Researcher: Which surface of the target does this nanobody cover? The target is the ATP synthase epsilon chain from an unclassified Candidatus Melainabacteria.

Target sequence: MKTFKLKVITPNAIVLDTNVEQIIARSIDGEIGILPDHTPLITPLSIAPFQYWEAGDRKVAAVLGGMMEVSKEGVTIISDHAALAENIDTVVADKEKELAEAKLAQKKDKIDIQKAEMELTRLLVMLEAVELAKRLKSTRVG

Starting nanobody: EVQLVESGGGVVQPGGSLRLSCVASRIIVSQNPMAWYRQTPGNQRDWLATITSGGRTVYADSVKGRFTVSRDNAKNTVYLQMNSLRPEDTALYYCRDINNGYWGQGTLVTVSS

Predicted starting complex, target first:
């Protein structure tokens, strides 16, 4: 099966560096599916779950905005924060989400609101990625 | 350029209901996290609710059980259904595109006798 390289890079780590058969990403303008030999492009990504197929397994990562570059060498995603669904502790994420809700509900200047809003949004998308990963595994039985 | 246009505001009696609409252009609301805020004079904007691209919703405690966010993908519109309205809900209501940081112009809701 034909594959291409997928890298997901954050300031702190290379979160993913693997060969994949396909990805589905959410651009701010719509959903984009990438297969081998896709035409080059660069696009901003939405704050949303990202799907990829690694060795036939459909997997999910939370990608919290950023940029995706598709080239002849593969796909590179650069984001301030990314997490593989399999590595997300939902109990911790749920508790952190509750704290982020409280912070956002507390009134501050516009800069504090932006930071608290992004923190809450990141945690919501992390939980969404786990839910999607569970749903995809239940549909692969067979 | 992203544009967000709120509508549906008006004058309503306490206990009444209104549905606000936010029509988006140049983004797809089902692909982007969106939020509702409100603002009273002299105060910062208060967060009310967030809806993610996947449809997960979360609400501020002050509006839980009374307000509901939904969307209509065919119309590229986000809604805020407001029930059991109170005088303290009187405010200018804003739709927000979280990923790109854009705000709408706002729609005024007045709750009074």
């Amino acid at each position: 099966m034909k594959t291409f390289k997928l890298k997901v890079i954050t300031p702190n780590a290379i979160v993913l560096d693997t060969n994949v058969e396909q990805i589905i990403a959410r651009s701010i303008d719509g959903e984009i599916g990438i297969l081998p030999d896709h035409t080059p492009l660069i696009t901003p990504l939405s704050i949303a779950p990202f799907q990829y197929w690694e060795a036939g397994d459909r997997k999910v990562a939370a990608v919290l905005g950023g940029m995706m570059e598709v080239s002849k060498e593969g796909v590179t995603i650069i984001s301030d924060h990314a997490a593989l669904a399999e590595n997300i502790d939902t109990v911790v994420a749920d508790k952190e989400k509750e704290l982020a809700e409280a912070k956002l509900a507390q009134k501050k200047d516009k800069i504090d609101i932006q930071k608290a809003e992004m923190e809450l949004t990141r945690l919501l998308v992390m939980l969404e990625a786990v839910e999607l990963a569970k749903r995809l595994k239940s549909t692969r039985v067979g | 350029e992203v544009q967000l246009v709120e509508s549906g505001g008006g004058v309503v009696q306490p206990g009444g209901s209104l549905r606000l609409s936010c029509v988006a252009s140049r983004i797809i609301v089902s692909q982007n996290p969106m939020a509702w805020y409100r603002q009273t004079p002299g105060n910062q904007r208060d967060w009310l609710a967030t809806i993610t691209s996947g449809g997960r919703t979360v609400y501020a405690d002050s509006v839980k059980g009374r307000f509901t966010v939904s969307r209509d993908n065919a119309k590229n519109t986000v809604y805020l259904q407001m029930n059991s309205l109170r005088p303290e809900d009187t405010a200018l209501y804003y739709c927000r595109d979280i990923n790109n940081g854009y705000w709408g112009q706002g729609t005024l809701v007045t709750v009074s006798s």

Modeller: It covers a helical face, from the target's Glu101 to Glu131, where leucines lie among glutamates, and a neighbouring patch of strands and loops around Arg26 and Ile47. All the complexes here are models, so the binding outcomes are predictions rather than measurements. Numbering runs sequentially along each chain, not by an antibody scheme, and mutations are always in the binder.

Researcher: With the starting design as the current lead, how does S53N+V58D+R96Y fare?

Modeller: It underperforms badly in silico, with no reliable binding pose. In the lead, Ser53 hydrogen-bonds to the target's Arg26, Val58 rests against its Glu101 and Leu124, and Arg96 forms a salt bridge with its Glu117. Aspartate might be repelled by Glu101, and tyrosine cannot keep the salt bridge, but the three effects cannot be separated.

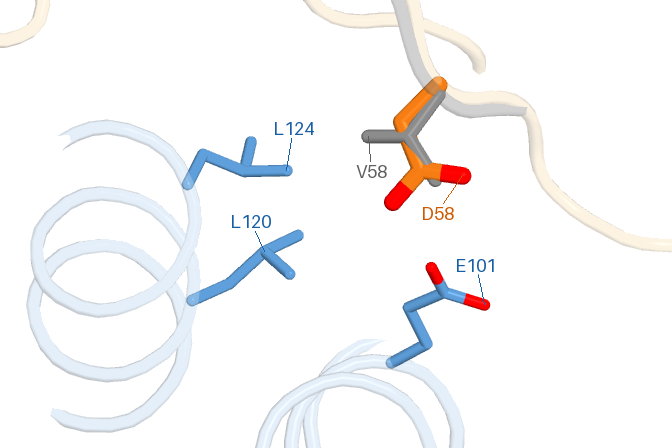
V58D laid onto the earlier design's pose near target Glu101, Leu120 and Leu124, with the old side chain gray, the new one orange and target residues blue. Throughout, dashed lines are the polar contacts of just the one model drawn; the text counts only contacts that most of the models share.

Researcher: What about R96S alone?

Modeller: This mutant also underperforms by a wide margin in silico, and its placement is uncertain. Serine is short and neutral, so it can replace neither the packing nor the charge pairing of CDR3's Arg96 with the target's Glu117. That contact appears important to this lead.

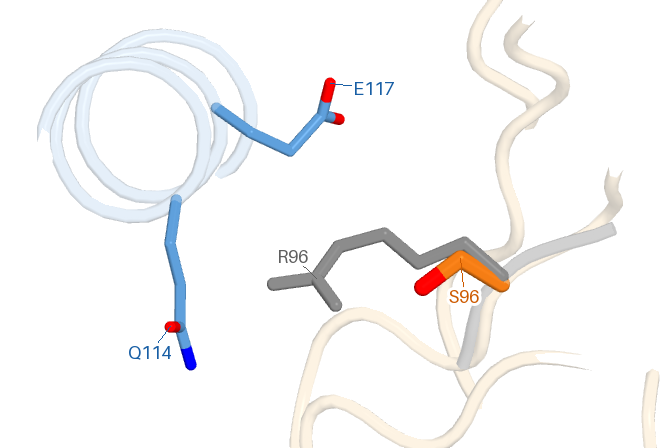
R96S beside target Gln114 and Glu117.

Researcher: And N99Q, further along CDR3?

Modeller: It outperforms the starting design in silico and becomes the current lead. Asn99 only packs against the target's Ile47. Gln99 packs against Ser46 as well and hydrogen-bonds to the backbone of Leu45 and Ile47. One extra methylene probably brings the amide within reach of that backbone.

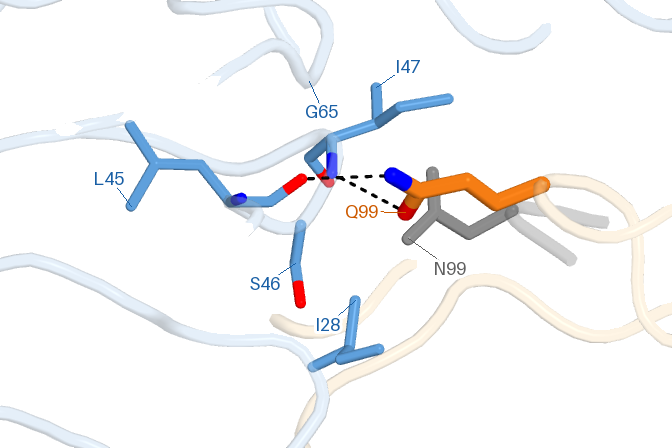
N99Q with target Ile28, Leu45, Ser46, Ile47 and Gly65.

Researcher: How does V58A+R96V+I98P compare?

Modeller: It is about level in silico, so the lead stays. Ala58 keeps the target's Leu124 but loses Glu101, Val96 has no stable partner, and Pro98 adds Met118 to the Glu117 contact that Ile98 makes. The binder's Thr50 leaves Leu124, while CDR1 gains contacts with the target's Arg26 and Ile28. These gains may offset the missing salt bridge, so Arg96 is dispensable in at least one combination.

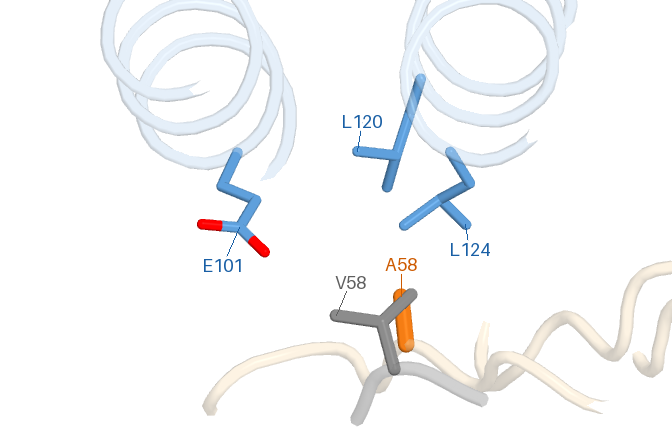
V58A near target Glu101, Leu120 and Leu124.

Researcher: What happens with I28S+Q31L+I98L?

Modeller: The mutant underperforms the current lead in silico. In CDR1, Ser28 gives up isoleucine's packing against the target's Asp29, although Leu31 adds Arg26 and Asp29 to glutamine's contacts. Leu98 meets Glu117 as before. Elsewhere, the binder's Pro33 loses the target's Thr121, and its Arg56 loses Leu124 and Leu127. Looser packing on the helix may explain the drop, but no single mutation can be blamed.

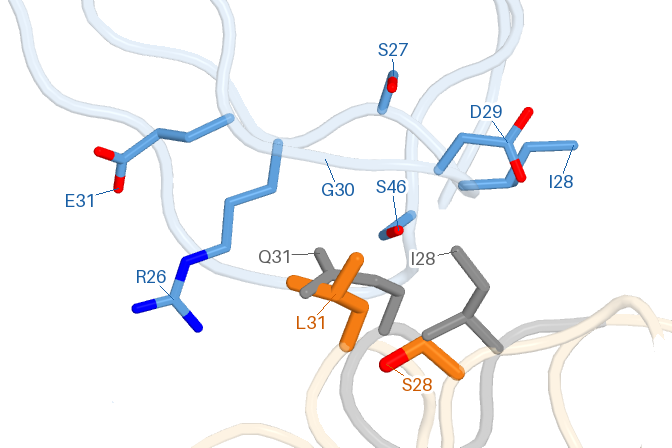
Q31L and I28S beside target residues Arg26 to Glu31 and Ser46.

Researcher: And S30Y+Q31N+R56I?

Modeller: In silico it roughly ties with the lead, which is retained. Tyr30 only grazes the target's Arg26, where serine makes a backbone hydrogen bond. Asn31 adds hydrogen bonds to Arg26 and to the backbone of the target's Ser27 and Ile28. Ile56 rests on Glu128, giving up arginine's salt bridge to Glu131 and its packing on Leu124 and Leu127. Gains and losses may cancel.

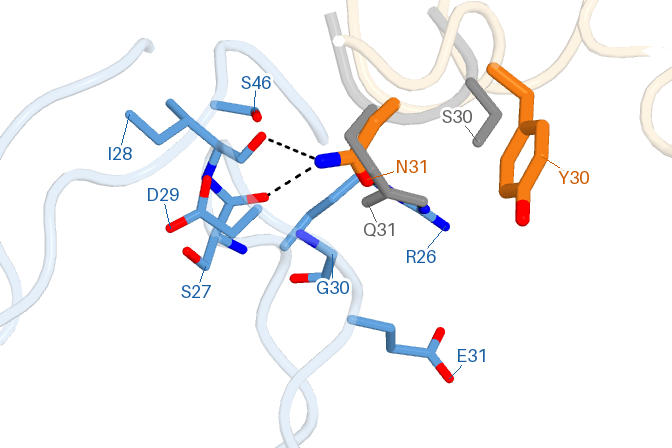
Q31N and S30Y with target residues Arg26 to Glu31 and Ser46.

Researcher: What does Q31M+V58G+N100F do?

Modeller: It outperforms the current lead in silico, and all three mutations carry forward. Met31 keeps glutamine's contacts with the target's Gly30 and Ser46 and adds Arg26. Phe100 lies against the target's Ile28, whereas Asn100 has no lasting contact. Gly58 makes much less contact than valine, yet its surroundings gain: the binder's Tyr59 backbone hydrogen-bonds to the target's Glu101, Lys64 forms a salt bridge with that glutamate, and Trp47 reaches Ala105. Removing the side chain may let CDR2 settle closer, though this mutant cannot apportion the credit.

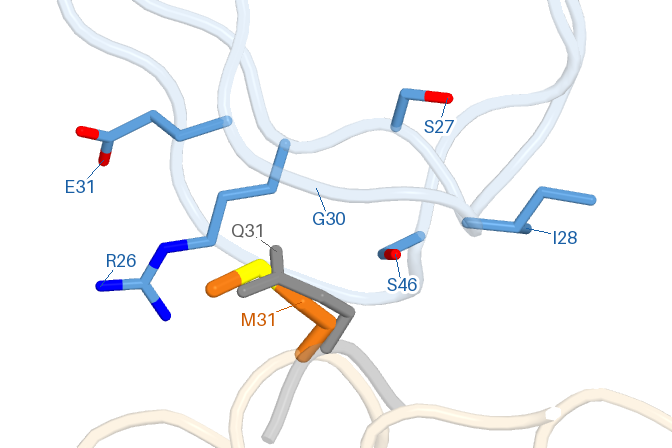
Q31M near target Arg26, Ser27, Ile28, Gly30, Glu31 and Ser46.

Researcher: What if that methionine changes, with M31L?

Modeller: The two are comparable in silico, and Met31 stays. Leucine preserves the packing on the target's Arg26 and Gly30 and the backbone hydrogen bond to Ser46. It also touches Asp29, without apparent benefit. Either hydrophobic side chain seems to fit.

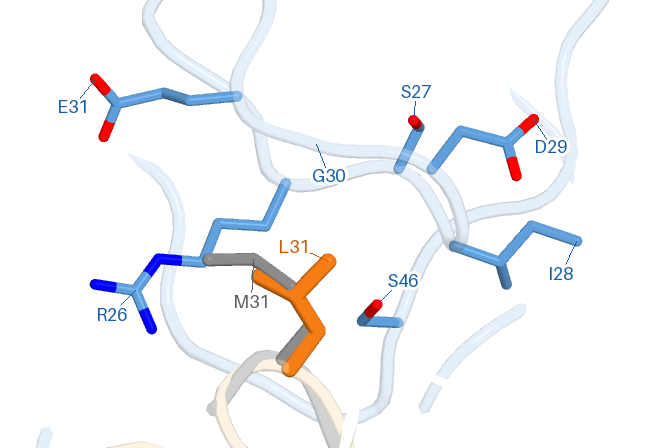
M31L against target residues Arg26 to Glu31 and Ser46.

Researcher: How does R56I fare by itself?

Modeller: It outperforms the lead in silico and takes its place. Here Arg56, in CDR2, lies on the target's Leu127 and Glu128 and pairs with Glu131. Ile56 gives up that salt bridge and packs on Leu124 and Glu128. The binder's Thr57 gains a backbone hydrogen bond to the target's Lys97, and Ile98 reaches Thr121, although the binder's Ile28 leaves Asp29. Compact hydrophobic packing seems worth more here than the charge pair. The earlier tie involved different companion mutations and a lead with Val58.

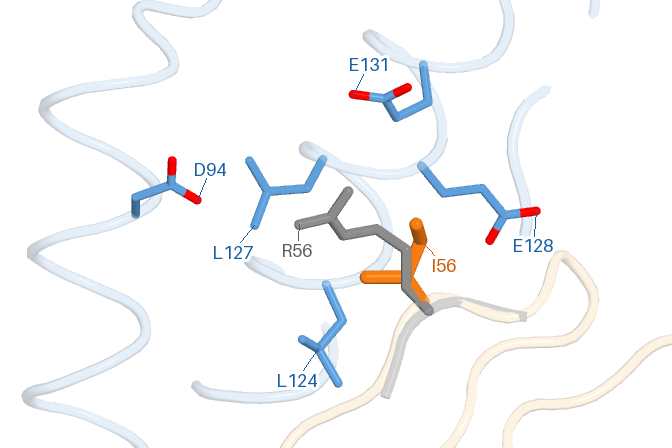
R56I with target Asp94, Leu124, Leu127, Glu128 and Glu131.

Researcher: And I56S at the same position?

Modeller: That mutant underperforms sharply in silico. Serine hydrogen-bonds to the target's Glu128 but loses isoleucine's packing there and on Leu124. The binder's Thr57, Ile98 and Gln99 also lose contacts with Lys97, Thr121 and Ser46, respectively, despite a few gains elsewhere. A small polar group is apparently a poor substitute for nonpolar surface against this helix.

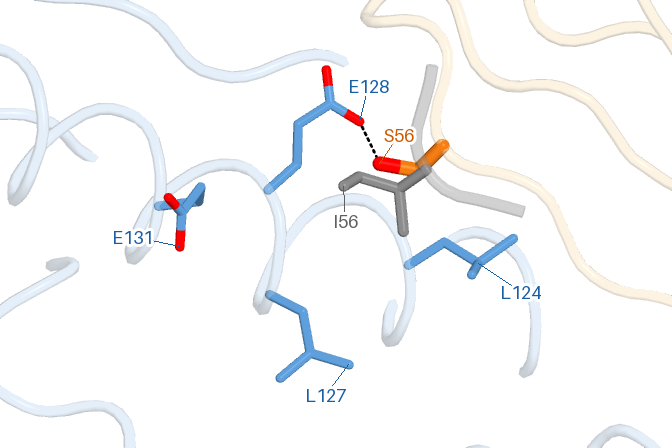
I56S beside target Leu124, Leu127, Glu128 and Glu131.

Researcher: What comes of I27L+T50Y+R96D?

Modeller: It underperforms heavily in silico, and the pose shifts. Asp96 puts a negative charge near the target's Glu117, replacing a salt bridge with likely repulsion. Tyr50 extends threonine's Leu124 contact to Leu120 and Glu101, hydrogen-bonding to the latter, but its bulk may displace the binder. Leu27 loses isoleucine's faint contacts. The binder's Pro33 slides from the target's Ile47 and Thr121 onto Leu124, and Asp46 stops packing on Lys107. Any share of the damage is uncertain.

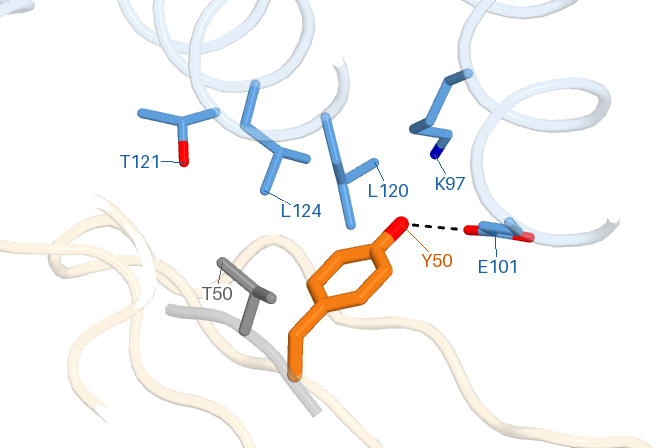
T50Y among target Lys97, Glu101, Leu120, Thr121 and Leu124.

Researcher: How about T50K+T52I+Y59W, all in CDR2?

Modeller: In silico it falls far short, underperforming the lead and yielding no trustworthy pose. In the lead, both threonines sit against the target's Leu124, Thr52 hydrogen-bonds to Glu128, and Tyr59 binds Glu101 through its backbone. Lysine would put a charge beside leucine, and isoleucine lacks threonine's hydroxyl. Both are plausible costs, while tryptophan's effect is unclear.

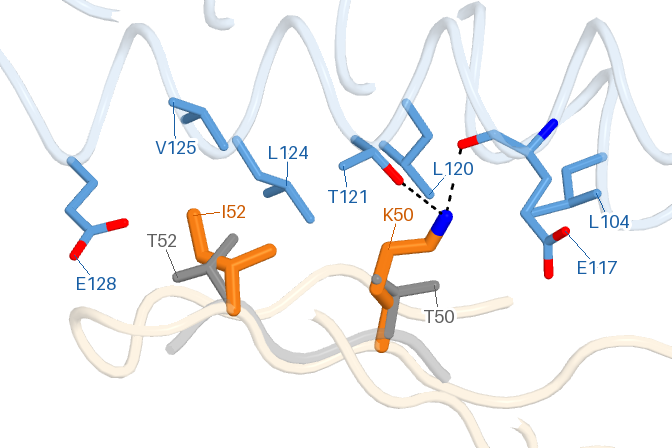
T50K and T52I near target Leu104, Glu117, Leu120, Thr121, Leu124, Val125 and Glu128.

Researcher: What does N32E do in CDR1?

Modeller: It makes little difference in silico and is not adopted. Asn32 makes hydrogen bonds in the starting design, but in the current lead it only brushes the target's Ser46. Glutamate is similarly loose, near the target's Ser46 and Ile28, and the binder's Phe100 loses its contact with that isoleucine. The position seems to contribute little now.

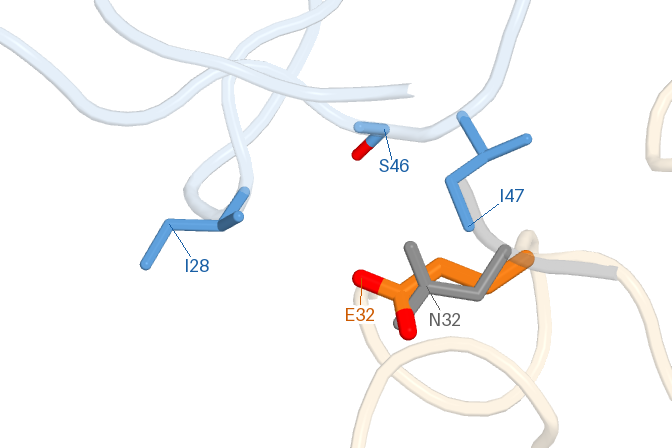
N32E near target Ile28, Ser46 and Ile47.

Researcher: And M31L, now that the lead carries Ile56?

Modeller: Again the mutant matches the lead in silico, so methionine remains. Leu31 adds the target's Asp29 to Arg26 and Gly30, but this time the backbone bond to Ser46 is absent, as is the contact between the binder's Ile98 and Thr121. These small exchanges appear to balance.

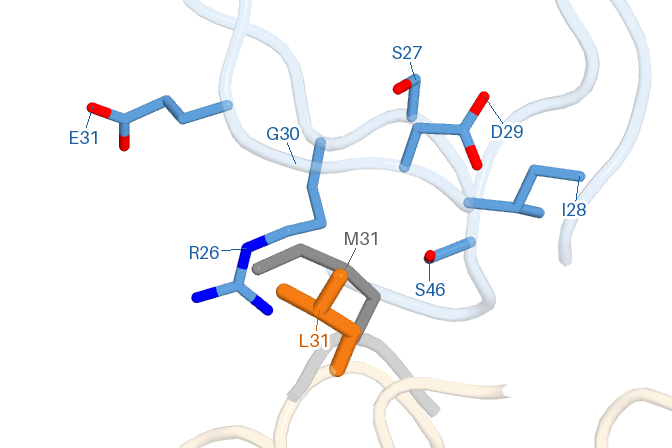
M31L with target residues Arg26 to Glu31 and Ser46.

Researcher: What happens with G58V, restoring the original residue?

Modeller: It underperforms the current lead by a large margin in silico. Valine packs on the target's Glu101 and Leu124, which glycine hardly meets. However, the binder's Thr57 and Tyr59 lose their backbone hydrogen bonds to Lys97 and Glu101, and Ile56 loses Leu124. New contacts with the target's Asp29 and Arg26 do not compensate. This single mutation supports the idea that glycine lets its neighbours approach the helix.

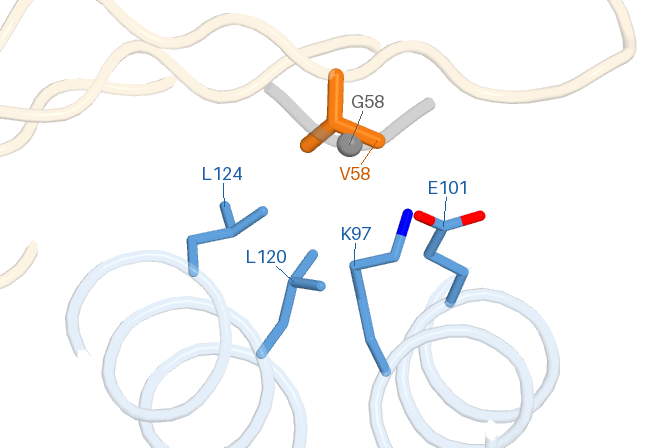
G58V against target Lys97, Glu101, Leu120 and Leu124.

Researcher: And M31T+T50Y+I56Y?

Modeller: This mutant strongly underperforms in silico, and no dependable pose emerges. Threonine shortens the side chain lying on the target's Arg26 and Gly30, while two bulky tyrosines replace compact residues against Leu124. Crowding is a reasonable guess, but the mutations are not separated.

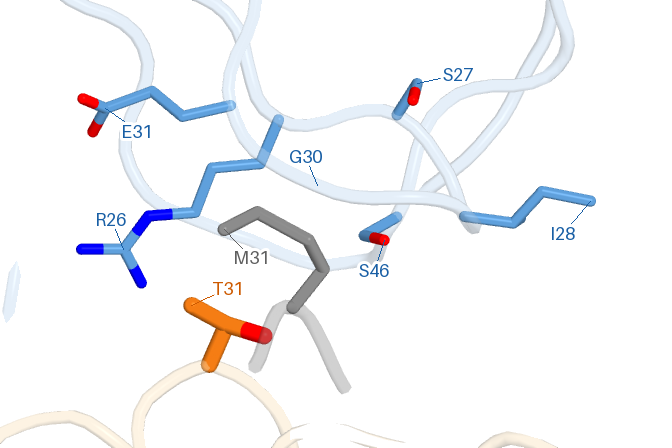
M31T near target Arg26, Ser27, Ile28, Gly30, Glu31 and Ser46.

Researcher: Which design is best overall?

Modeller: The one carrying Q31M+R56I+V58G+N99Q+N100F. It far outperforms the starting design in silico, with a confidently predicted interface.

Final sequence: EVQLVESGGGVVQPGGSLRLSCVASRIIVSMNPMAWYRQTPGNQRDWLATITSGGITGYADSVKGRFTVSRDNAKNTVYLQMNSLRPEDTALYYCRDIQFGYWGQGTLVTVSS

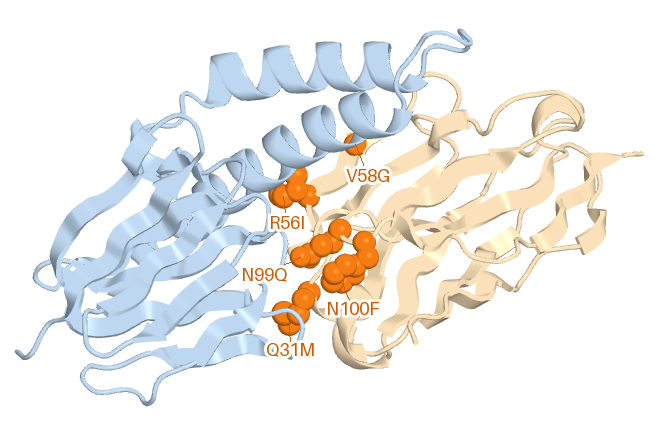
The whole final complex, with the target pale blue, the binder pale orange and side chains that differ from the start as orange spheres.

Researcher: So what does this target want from a binder?

Modeller: The predictions favor a close fit of CDR2 against the helix around the target's Leu124. That means a compact hydrophobic residue at binder position 56 and glycine at 58, leaving room for backbone hydrogen bonds to the target's Lys97 and Glu101. The binder's Thr50 and Thr52 are worth keeping, although they change only in combinations.

In CDR3, the predictions favor Arg96 opposite the target's Glu117 and Gln99 reaching the backbone of Leu45 and Ile47. The binder's Phe100 adds packing of unproven individual value, and position 31 accepts methionine or leucine. The framework's Tyr37, Gln44, Asp46, Trp47 and Lys64 also hold the modelled interface, though no mutant tests them.

The predictions disfavor serine at 56, valine at 58, and losing Arg96 without compensation. More tentatively, they argue against an acid facing the target's Glu117 or Glu101, and against large side chains at binder position 50.